Nanobody variants against a Bacteroidota 4'-phosphopantetheinyl transferase

The starting design is a 119-residue nanobody (VHH) that cannot be placed reliably on its target, a 4'-phosphopantetheinyl transferase from Bacteroidota. All structures and binding effects described here are computed, and none has been measured.

Target sequence: MIQNTKREVFFRTLEILIKDFNCRDEYDDLGVKFYKIELSNFQKLAPSLMPFLSHSESNRANRFHFVKDKNTFVICRTVLKFLLAEQTGLDIHNIFIESDSNKKPFLPSHPSVHFNISHATDYAIIAIAKSPVGVDIEYVNKEFNFEDILPTVFNKSEIDEVNTSGGHVTFYKLWTRKEAIVKAIGVGIDDNISEIISLDGCQNIPSEFLGPIKQLQVFSFKLNEDYFGAVAISETSKCPDKLLFYQIPNTFLFSKEA

Starting nanobody: EVKLVESGGGLVQPGGSLRLSCAASGFSVGFYIMGWYRQTPGKQRDLVADIYSDGDTLYGDSVKGRFTISRDNTKNTVYLQMNSLKPEDTAVYYCARDDLDQPEDSIYWGQGTQVTVSS

Predicted complex (target, then binder):
């Protein structure tokens, strides 16, 4: 019966193709657009971006103890709001991001516009999609001791792969896949994430672990030698040759300062 | 369901020590920024310590050198070792799960545990 069925989830590593922001929509459409932000390019602008934040967002920004964290939040939220404004046709001051009952951020004015964001150190990735989407990016810290995390997140076959095949590289590959899935699916999956095998290829996952999502594709990528990431894209069976990322240009926020 | 349950608070004399625990369920503490905050009546919650997913730690200035945050991923628990306690450390201590990429209302809080340092 439907409750006893399994769903194929496709796990694959893809190369990325970085595209000029002004050349958007030139390539195949997975129902999702990915954007890359080099945060260092915007750090000096961050204080001037505060007027684009809502009252609650400004309060959040002002509670960070470290300036870098505050600036990262302000940059990421401002870019996200401008991209959502572009996607919806709304003025940025009418973009209100809220959390649903599962603490997942959403856009109440346009609930069919899905999005997700992740940052690590110097970079952030934003996804905007027609269906639920998750992204995770991590800096590869070769000194990170992940041994205690393995049994809480991974099953036996995944632990074996980490221990035999690549150490930290394999760890971050599988870790980011798990995080991207959690962000795409939400509540419920956290308790069972070790039961979802995220090794390369087609994995048969009991449909109850996917909740309402009927199809899920998970693609790993390297942003560069120091950053590993994954995206979880719902409601598609397409497998592209490459993931297309639009670079947010250095000048993206200059014309928007008011 | 995400839950955070603090324990280990109590009454202690100045110069004493306490160890707070935060048992987490519904997620793995190793994936998120986990933190301890404290609040005195009439004031906002102040950061005491954070531990990042990569193990890096950050401390508020008033507790640096006296408090240590740590975690045990196999028990899914975050700890705050508090040494050389002072009367000004008296507060309700909260465990928190934070994610910089998410709205503030997505922060998960425990119910808090009272620490009282009295002379």
């Amino acid at each position: 019966m439907i409750q006893n069925t399994k769903r194929e989830v496709f796990f694959r590593t893809l190369e990325i193709l970085i595209k000029d922001f002004n050349c958007r929509d030139e390539y195949d459409d997975l129902g999702v657009k990915f954007y890359k932000i080099e945060l260092s390019n915007f750090q000096k602008l961050a204080p001037s971006l505060m007027p684009f934040l809502s009252h609650s967002e400004s309060n959040r920004a002002n509670r960070f103890h470290f300036v870098k964290d505050k600036n990262t939040f302000v940059i990421c939220r401002t870019v996200l709001k401008f991209l959502l404004a572009e996607q919806t046709g709304l003025d940025i001051h009418n973009i209100f991001i809220e959390s649903d009952s599962n603490k997942k951020p959403f856009l109440p004015s346009h609930p069919s516009v899905h999005f997700n964001i992740s940052h690590a150190t110097d970079y952030a990735i934003i996804a905007i999609a027609k269906s639920p989407v998750g992204v995770d990016i991590e800096y590869v810290n070769k000194e990170f001791n992940f041994e205690d995390i393995l049994p809480t997140v991974f099953n036996k076959s995944e632990i074996d792969e980490v221990n035999t095949s690549g150490g930290h590289v394999t760890f971050y590959k599988l870790w980011t896949r798990k995080e991207a899935i959690v962000k795409a699916i939400g509540v419920g999956i956290d308790d069972n994430i070790s039961e979802i095998i995220s090794l390369d290829g087609c994995q048969n996952i009991p449909s109850e672990f996917l909740g309402p999502i009927k199809q899920l594709q998970v693609f790993s990528f390297k942003l560069n030698e120091d950053y590993f990431g994954a995206v979880a894209i719902s409601e598609t069976s397409k497998c592209p040759d490459k993931l297309l990322f639009y670079q947010i240009p250095n000048t993206f926020l200059f014309s928007k300062e008011a | 369901e995400v839950k955070l349950v603090e324990s280990g608070g109590g009454l202690v004399q100045p110069g004493g020590s306490l160890r707070l625990s935060c048992a987490a369920s519904g997620f793995s503490v190793g994936f998120y920024i986990m933190g301890w905050y404290r609040q005195t009546p009439g004031k906002q919650r102040d950061l005491v310590a954070d531990i990042y997913s990569d193990g890096d730690t950050l401390y508020g200035d008033s507790v640096k050198g006296r408090f240590t945050i740590s975690r045990d991923n196999t028990k899914n628990t975050v700890y705050l070792q508090m040494n050389s306690l002072k009367p000004e450390d008296t507060a309700v201590y909260y465990c928190a799960r934070d994610d910089l990429d998410q709205p503030e209302d997505s922060i998960y809080w425990g119910q808090g545990t009272q620490v009282t340092v009295s002379s």

Residues are numbered sequentially along each chain, not by an antibody scheme. Every edit is in the binder, and each mutant is compared with the parent sequence, meaning the best design up to that point.

F31Y, in CDR1, ranks lower than the starting design. It adds a hydroxyl to an aromatic ring, but neither version has a trustworthy placement, so contacts cannot explain the drop. F31 stays.

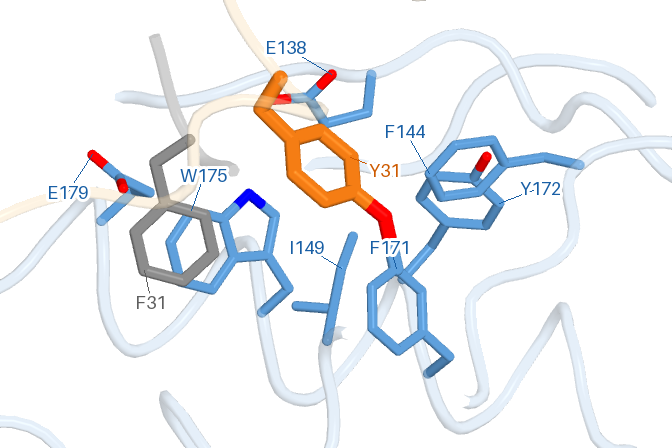
F31Y near target E138, F144, Y172 and W175, with the old side chain in gray, the new one in orange and target residues in blue. Here and below, any dashes link polar atoms that lie close in one sampled model; the discussion ignores those that don't recur across predictions.

With S53V, in CDR2, predicted binding is essentially unchanged. Exchanging a small polar side chain for a branched nonpolar one leaves the binding mode unresolved, and the edit is not kept.

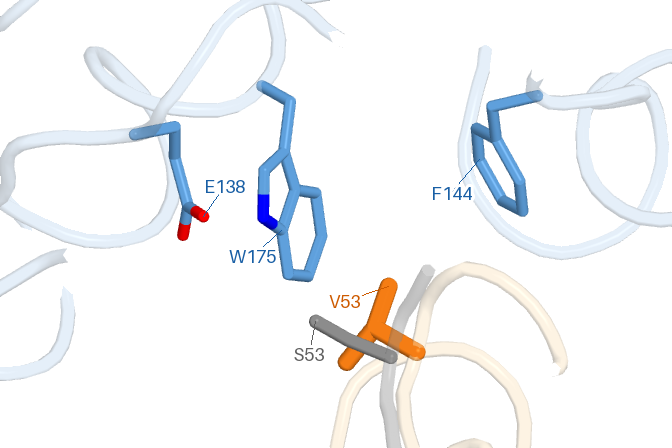
S53V with target E138, F144 and W175.

D101L, in CDR3, is predicted to improve binding. The nanobody now adopts a well-defined pose, with L101 lying against target T72, C76, I117, S118 and H119 and making a backbone hydrogen bond to target R77. Burying a carboxylate in this largely uncharged pocket would probably be costly, so the gain could come from removing aspartate, adding leucine or both. L101 enters the parent sequence.

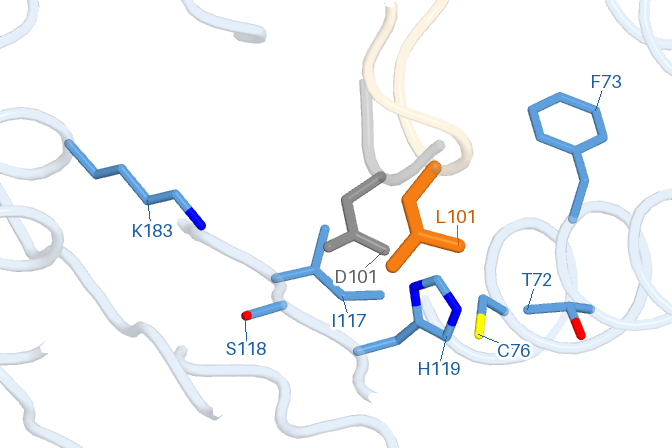
D101L among target T72, C76, I117, S118 and H119.

L58V, in CDR2, ranks level with the parent sequence. Leucine and valine both rest on the target loop residues H65 and F66, and binder D105 picks up a contact with target S99. The shorter aliphatic side chain seems to do the same job, and L58 is retained.

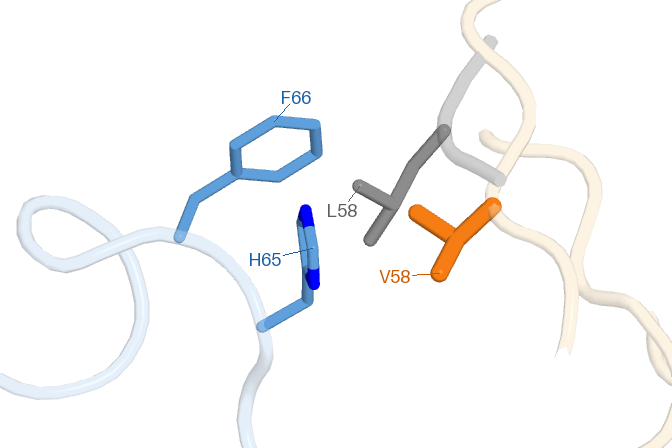
L58V beside target H65 and F66.

F31K leaves predicted binding about where it was. The phenylalanine sits against a hydrophobic patch of target F144, I149, F171 and W175. Lysine instead forms salt bridges with target D136 and E138 and a hydrogen bond to the I137 backbone, while approaching the like charge of K183. Elsewhere, binder I33 and E104 gain contacts, but the hydrogen bonds from binder Y32 to target E179 and from binder Y52 to target D69 disappear. The gains and losses plausibly cancel, and the edit is not carried forward.

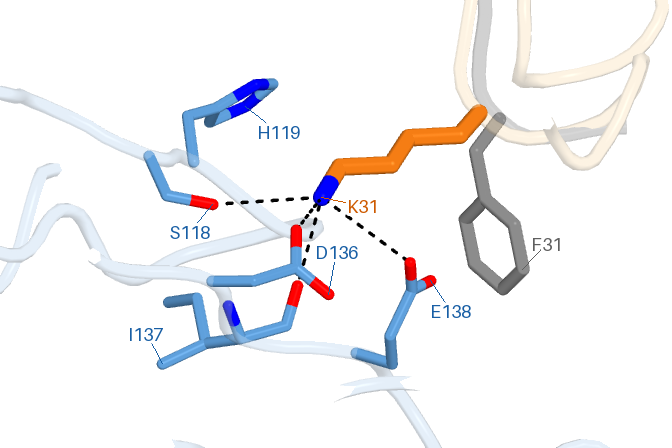
F31K near target D136, I137 and E138, with the old binder laid onto the new pose.

L58Y ranks higher and joins the parent sequence. Where leucine touches both target H65 and F66, tyrosine lies against H65 alone. Binder Y52 also comes to rest on H65 while giving up its hydrogen bond to target D69, and binder E1 reaches target D190. An aromatic ring may be a better partner for the histidine than an aliphatic chain, although the neighboring shifts could contribute too.

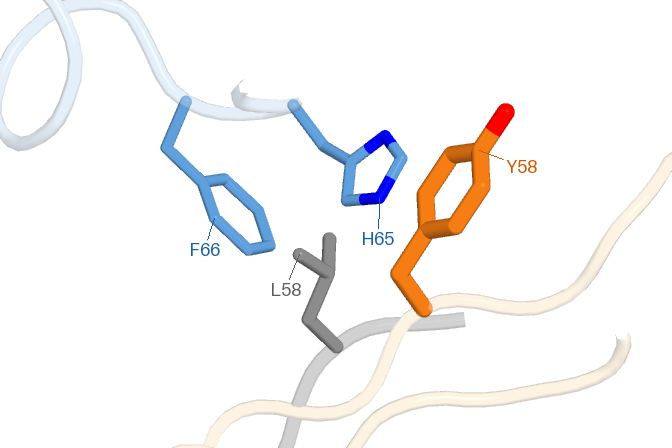
L58Y beside target H65 and F66.

Q102L, in CDR3, is expected to reduce affinity. Either residue makes a backbone hydrogen bond to target R60 and leans on target P105. Farther off, binder S106 gains a hydrogen bond to target S99, and binder Y52 loses touch with target H65. These small differences do not clearly account for the result. Q102 stays.

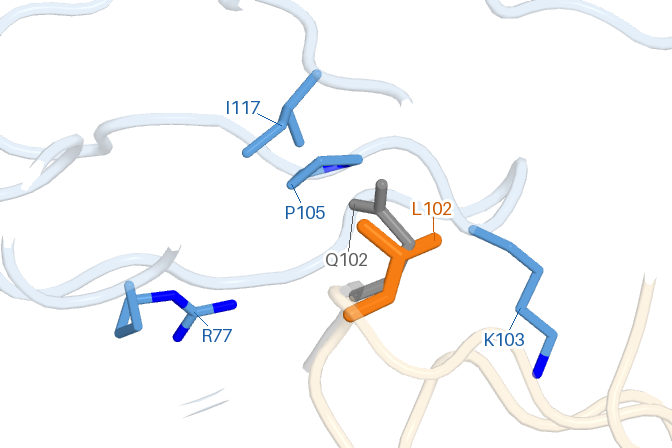
Q102L with target R77, K103, P105 and I117.

For E104W, also in CDR3, predicted binding is reduced. Glutamate forms a salt bridge with R63 on a target helix, whereas tryptophan can only lie against that arginine. Binder Y58 gains a hydrogen bond to target H65, but binder E1, Y52 and D105 each lose an interaction. The likely lesson is that extra surface does not replace the charge pair, and E104 is kept.

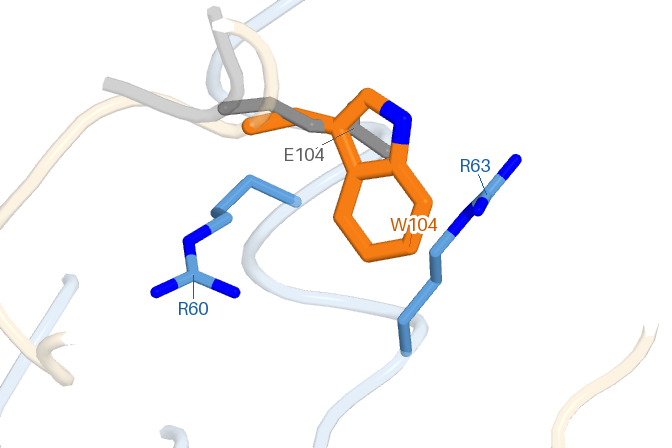
E104W next to target R60 and R63.

S28L, in CDR1, is expected to enhance affinity. Serine only grazes target I149 and W175, while leucine settles against both and reaches V153. Binder D105 also engages target S99 more closely. A larger nonpolar side chain probably covers this hydrophobic helical surface better than a small hydroxyl-bearing one. L28 goes into the parent sequence.

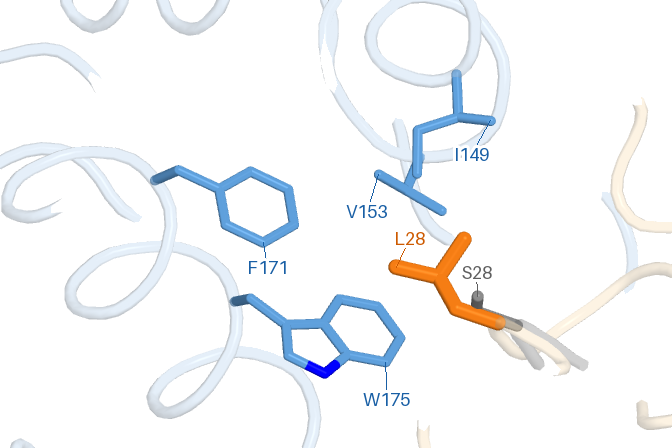
S28L with target I149, V153, F171 and W175.

Y58T ranks worse. Threonine touches target F66 as well as H65, just as leucine and valine do, and binder E1 and L28 add contacts elsewhere. Touching more residues is evidently not enough. All the variants at this position fit the idea that a broad ring against H65 is worth more, and Y58 remains.

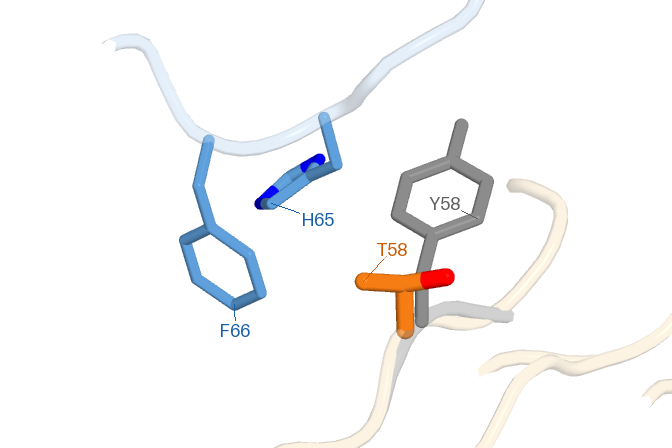
Y58T beside target H65 and F66.

T57L, in CDR2, makes no appreciable difference to predicted binding. Both side chains merely brush target F66, so the added hydrophobic bulk appears to have little to act on. The parent sequence keeps T57.

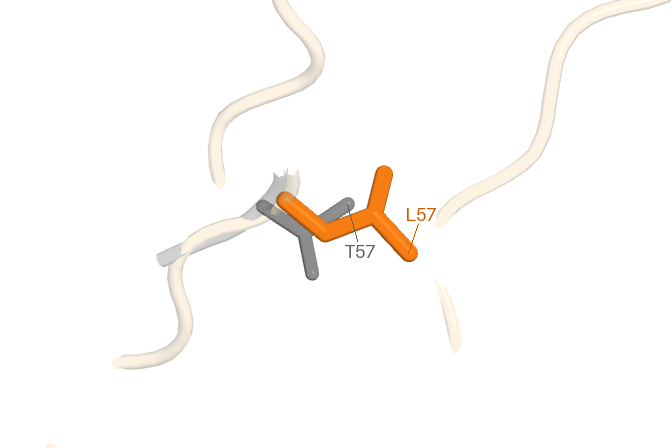
T57L, with no target residue close enough to be drawn.

F31Y, now made in a parent sequence carrying L28, Y58 and L101, ranks about the same. Phenylalanine contacts target E138, F144, F171, Y172 and W175. Tyrosine keeps E138 and trades the aromatic packing for a hydrogen bond to Y172. Among other shifts, binder Y52 gains a hydrogen bond to the target H65 backbone, and binder Y32 loses its bond to target E179. This looks like an even exchange, and F31 stays. The same edit ranks lower in the starting design, so its effect seems to depend on the background.

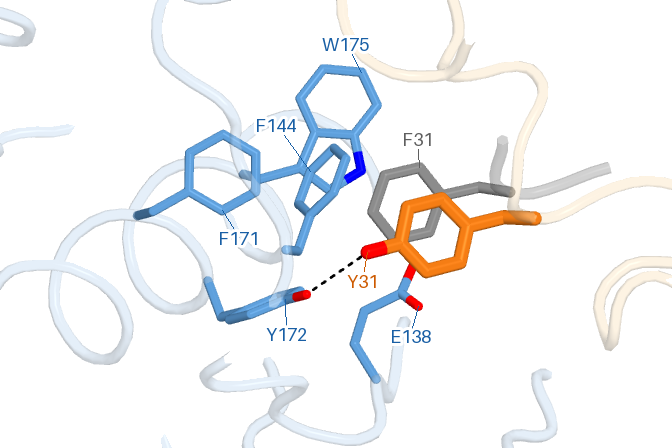
F31Y among target E138, F144, F171, Y172 and W175.

L28F+D56R is predicted to improve binding, and both edits are carried forward. In CDR1, F28 keeps leucine's contacts with target I149, V153 and W175 and extends to F171. In CDR2, R56 rests on target F66 as aspartate does, but adds a salt bridge with target D69. Fuller coverage of an aromatic patch and a complementary charge are both reasonable explanations, and neither can be credited separately because the edits come together.

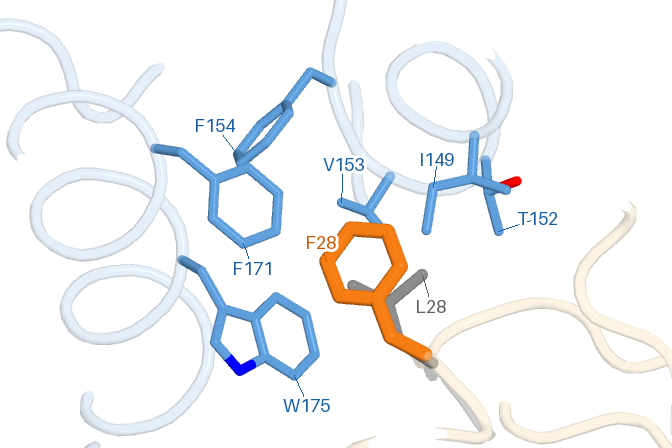
L28F with target I149, T152, V153, F154, F171 and W175.

With L101S, predicted binding is about unchanged. Serine retains only target H119 from leucine's pocket, and the backbone hydrogen bond to target R77 goes. Binder Q102 loses target P105, while binder L100 gains target F73 and binder Y52 and E104 add contacts. Since serine does about as well as leucine, the benefit of D101L may owe more to removing the negative charge than to filling the pocket, though the backgrounds differ. L101 is retained.

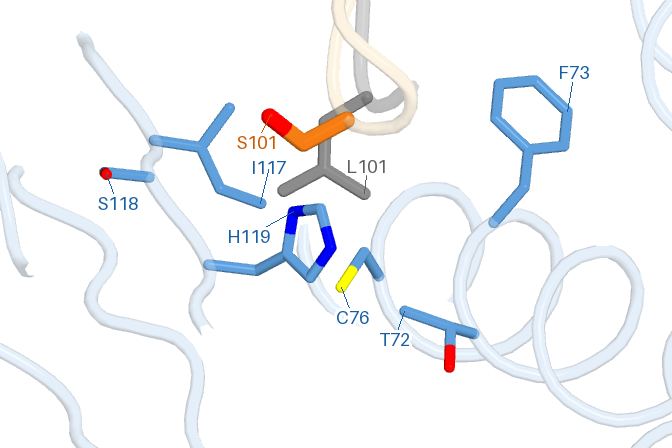
L101S among target T72, C76, I117, S118 and H119.

The best design overall is S28F+D56R+L58Y+D101L relative to the start. It ranks far higher than the starting design, and its interface is predicted with confidence.

Best sequence: EVKLVESGGGLVQPGGSLRLSCAASGFFVGFYIMGWYRQTPGKQRDLVADIYSDGRTYYGDSVKGRFTISRDNTKNTVYLQMNSLKPEDTAVYYCARDDLLQPEDSIYWGQGTQVTVSS

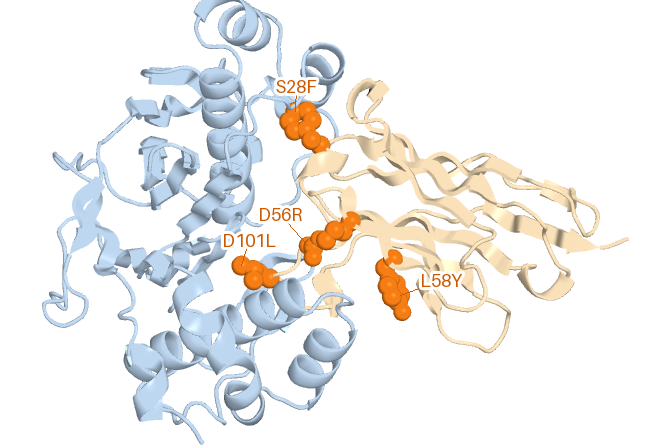
The whole final complex, with the target in pale blue, the binder in pale orange and the side chains that differ from the start as orange spheres.

Against this target, the predictions favor a large hydrophobic side chain at binder position 28, facing target I149, V153 and W175. In CDR2 they favor tyrosine at 58 against target H65, and possibly arginine at 56 opposite target D69, which is tested only together with F28. In CDR3 they favor an uncharged residue at 101, glutamine over leucine at 102, and glutamate at 104 to pair with target R63. The modelled interface also uses positions that are never varied, including binder Y32 with target E179, binder D98 with target R60, and binder L100 against target F64 and T72.

Binder position 57 tolerates leucine, and once the pose is established, position 31 accepts lysine or tyrosine, all without predicted gain. The choices to avoid are aspartate at 101, serine at 28, a smaller nonaromatic residue in place of Y58, and trading the salt bridge at 104 for bulk.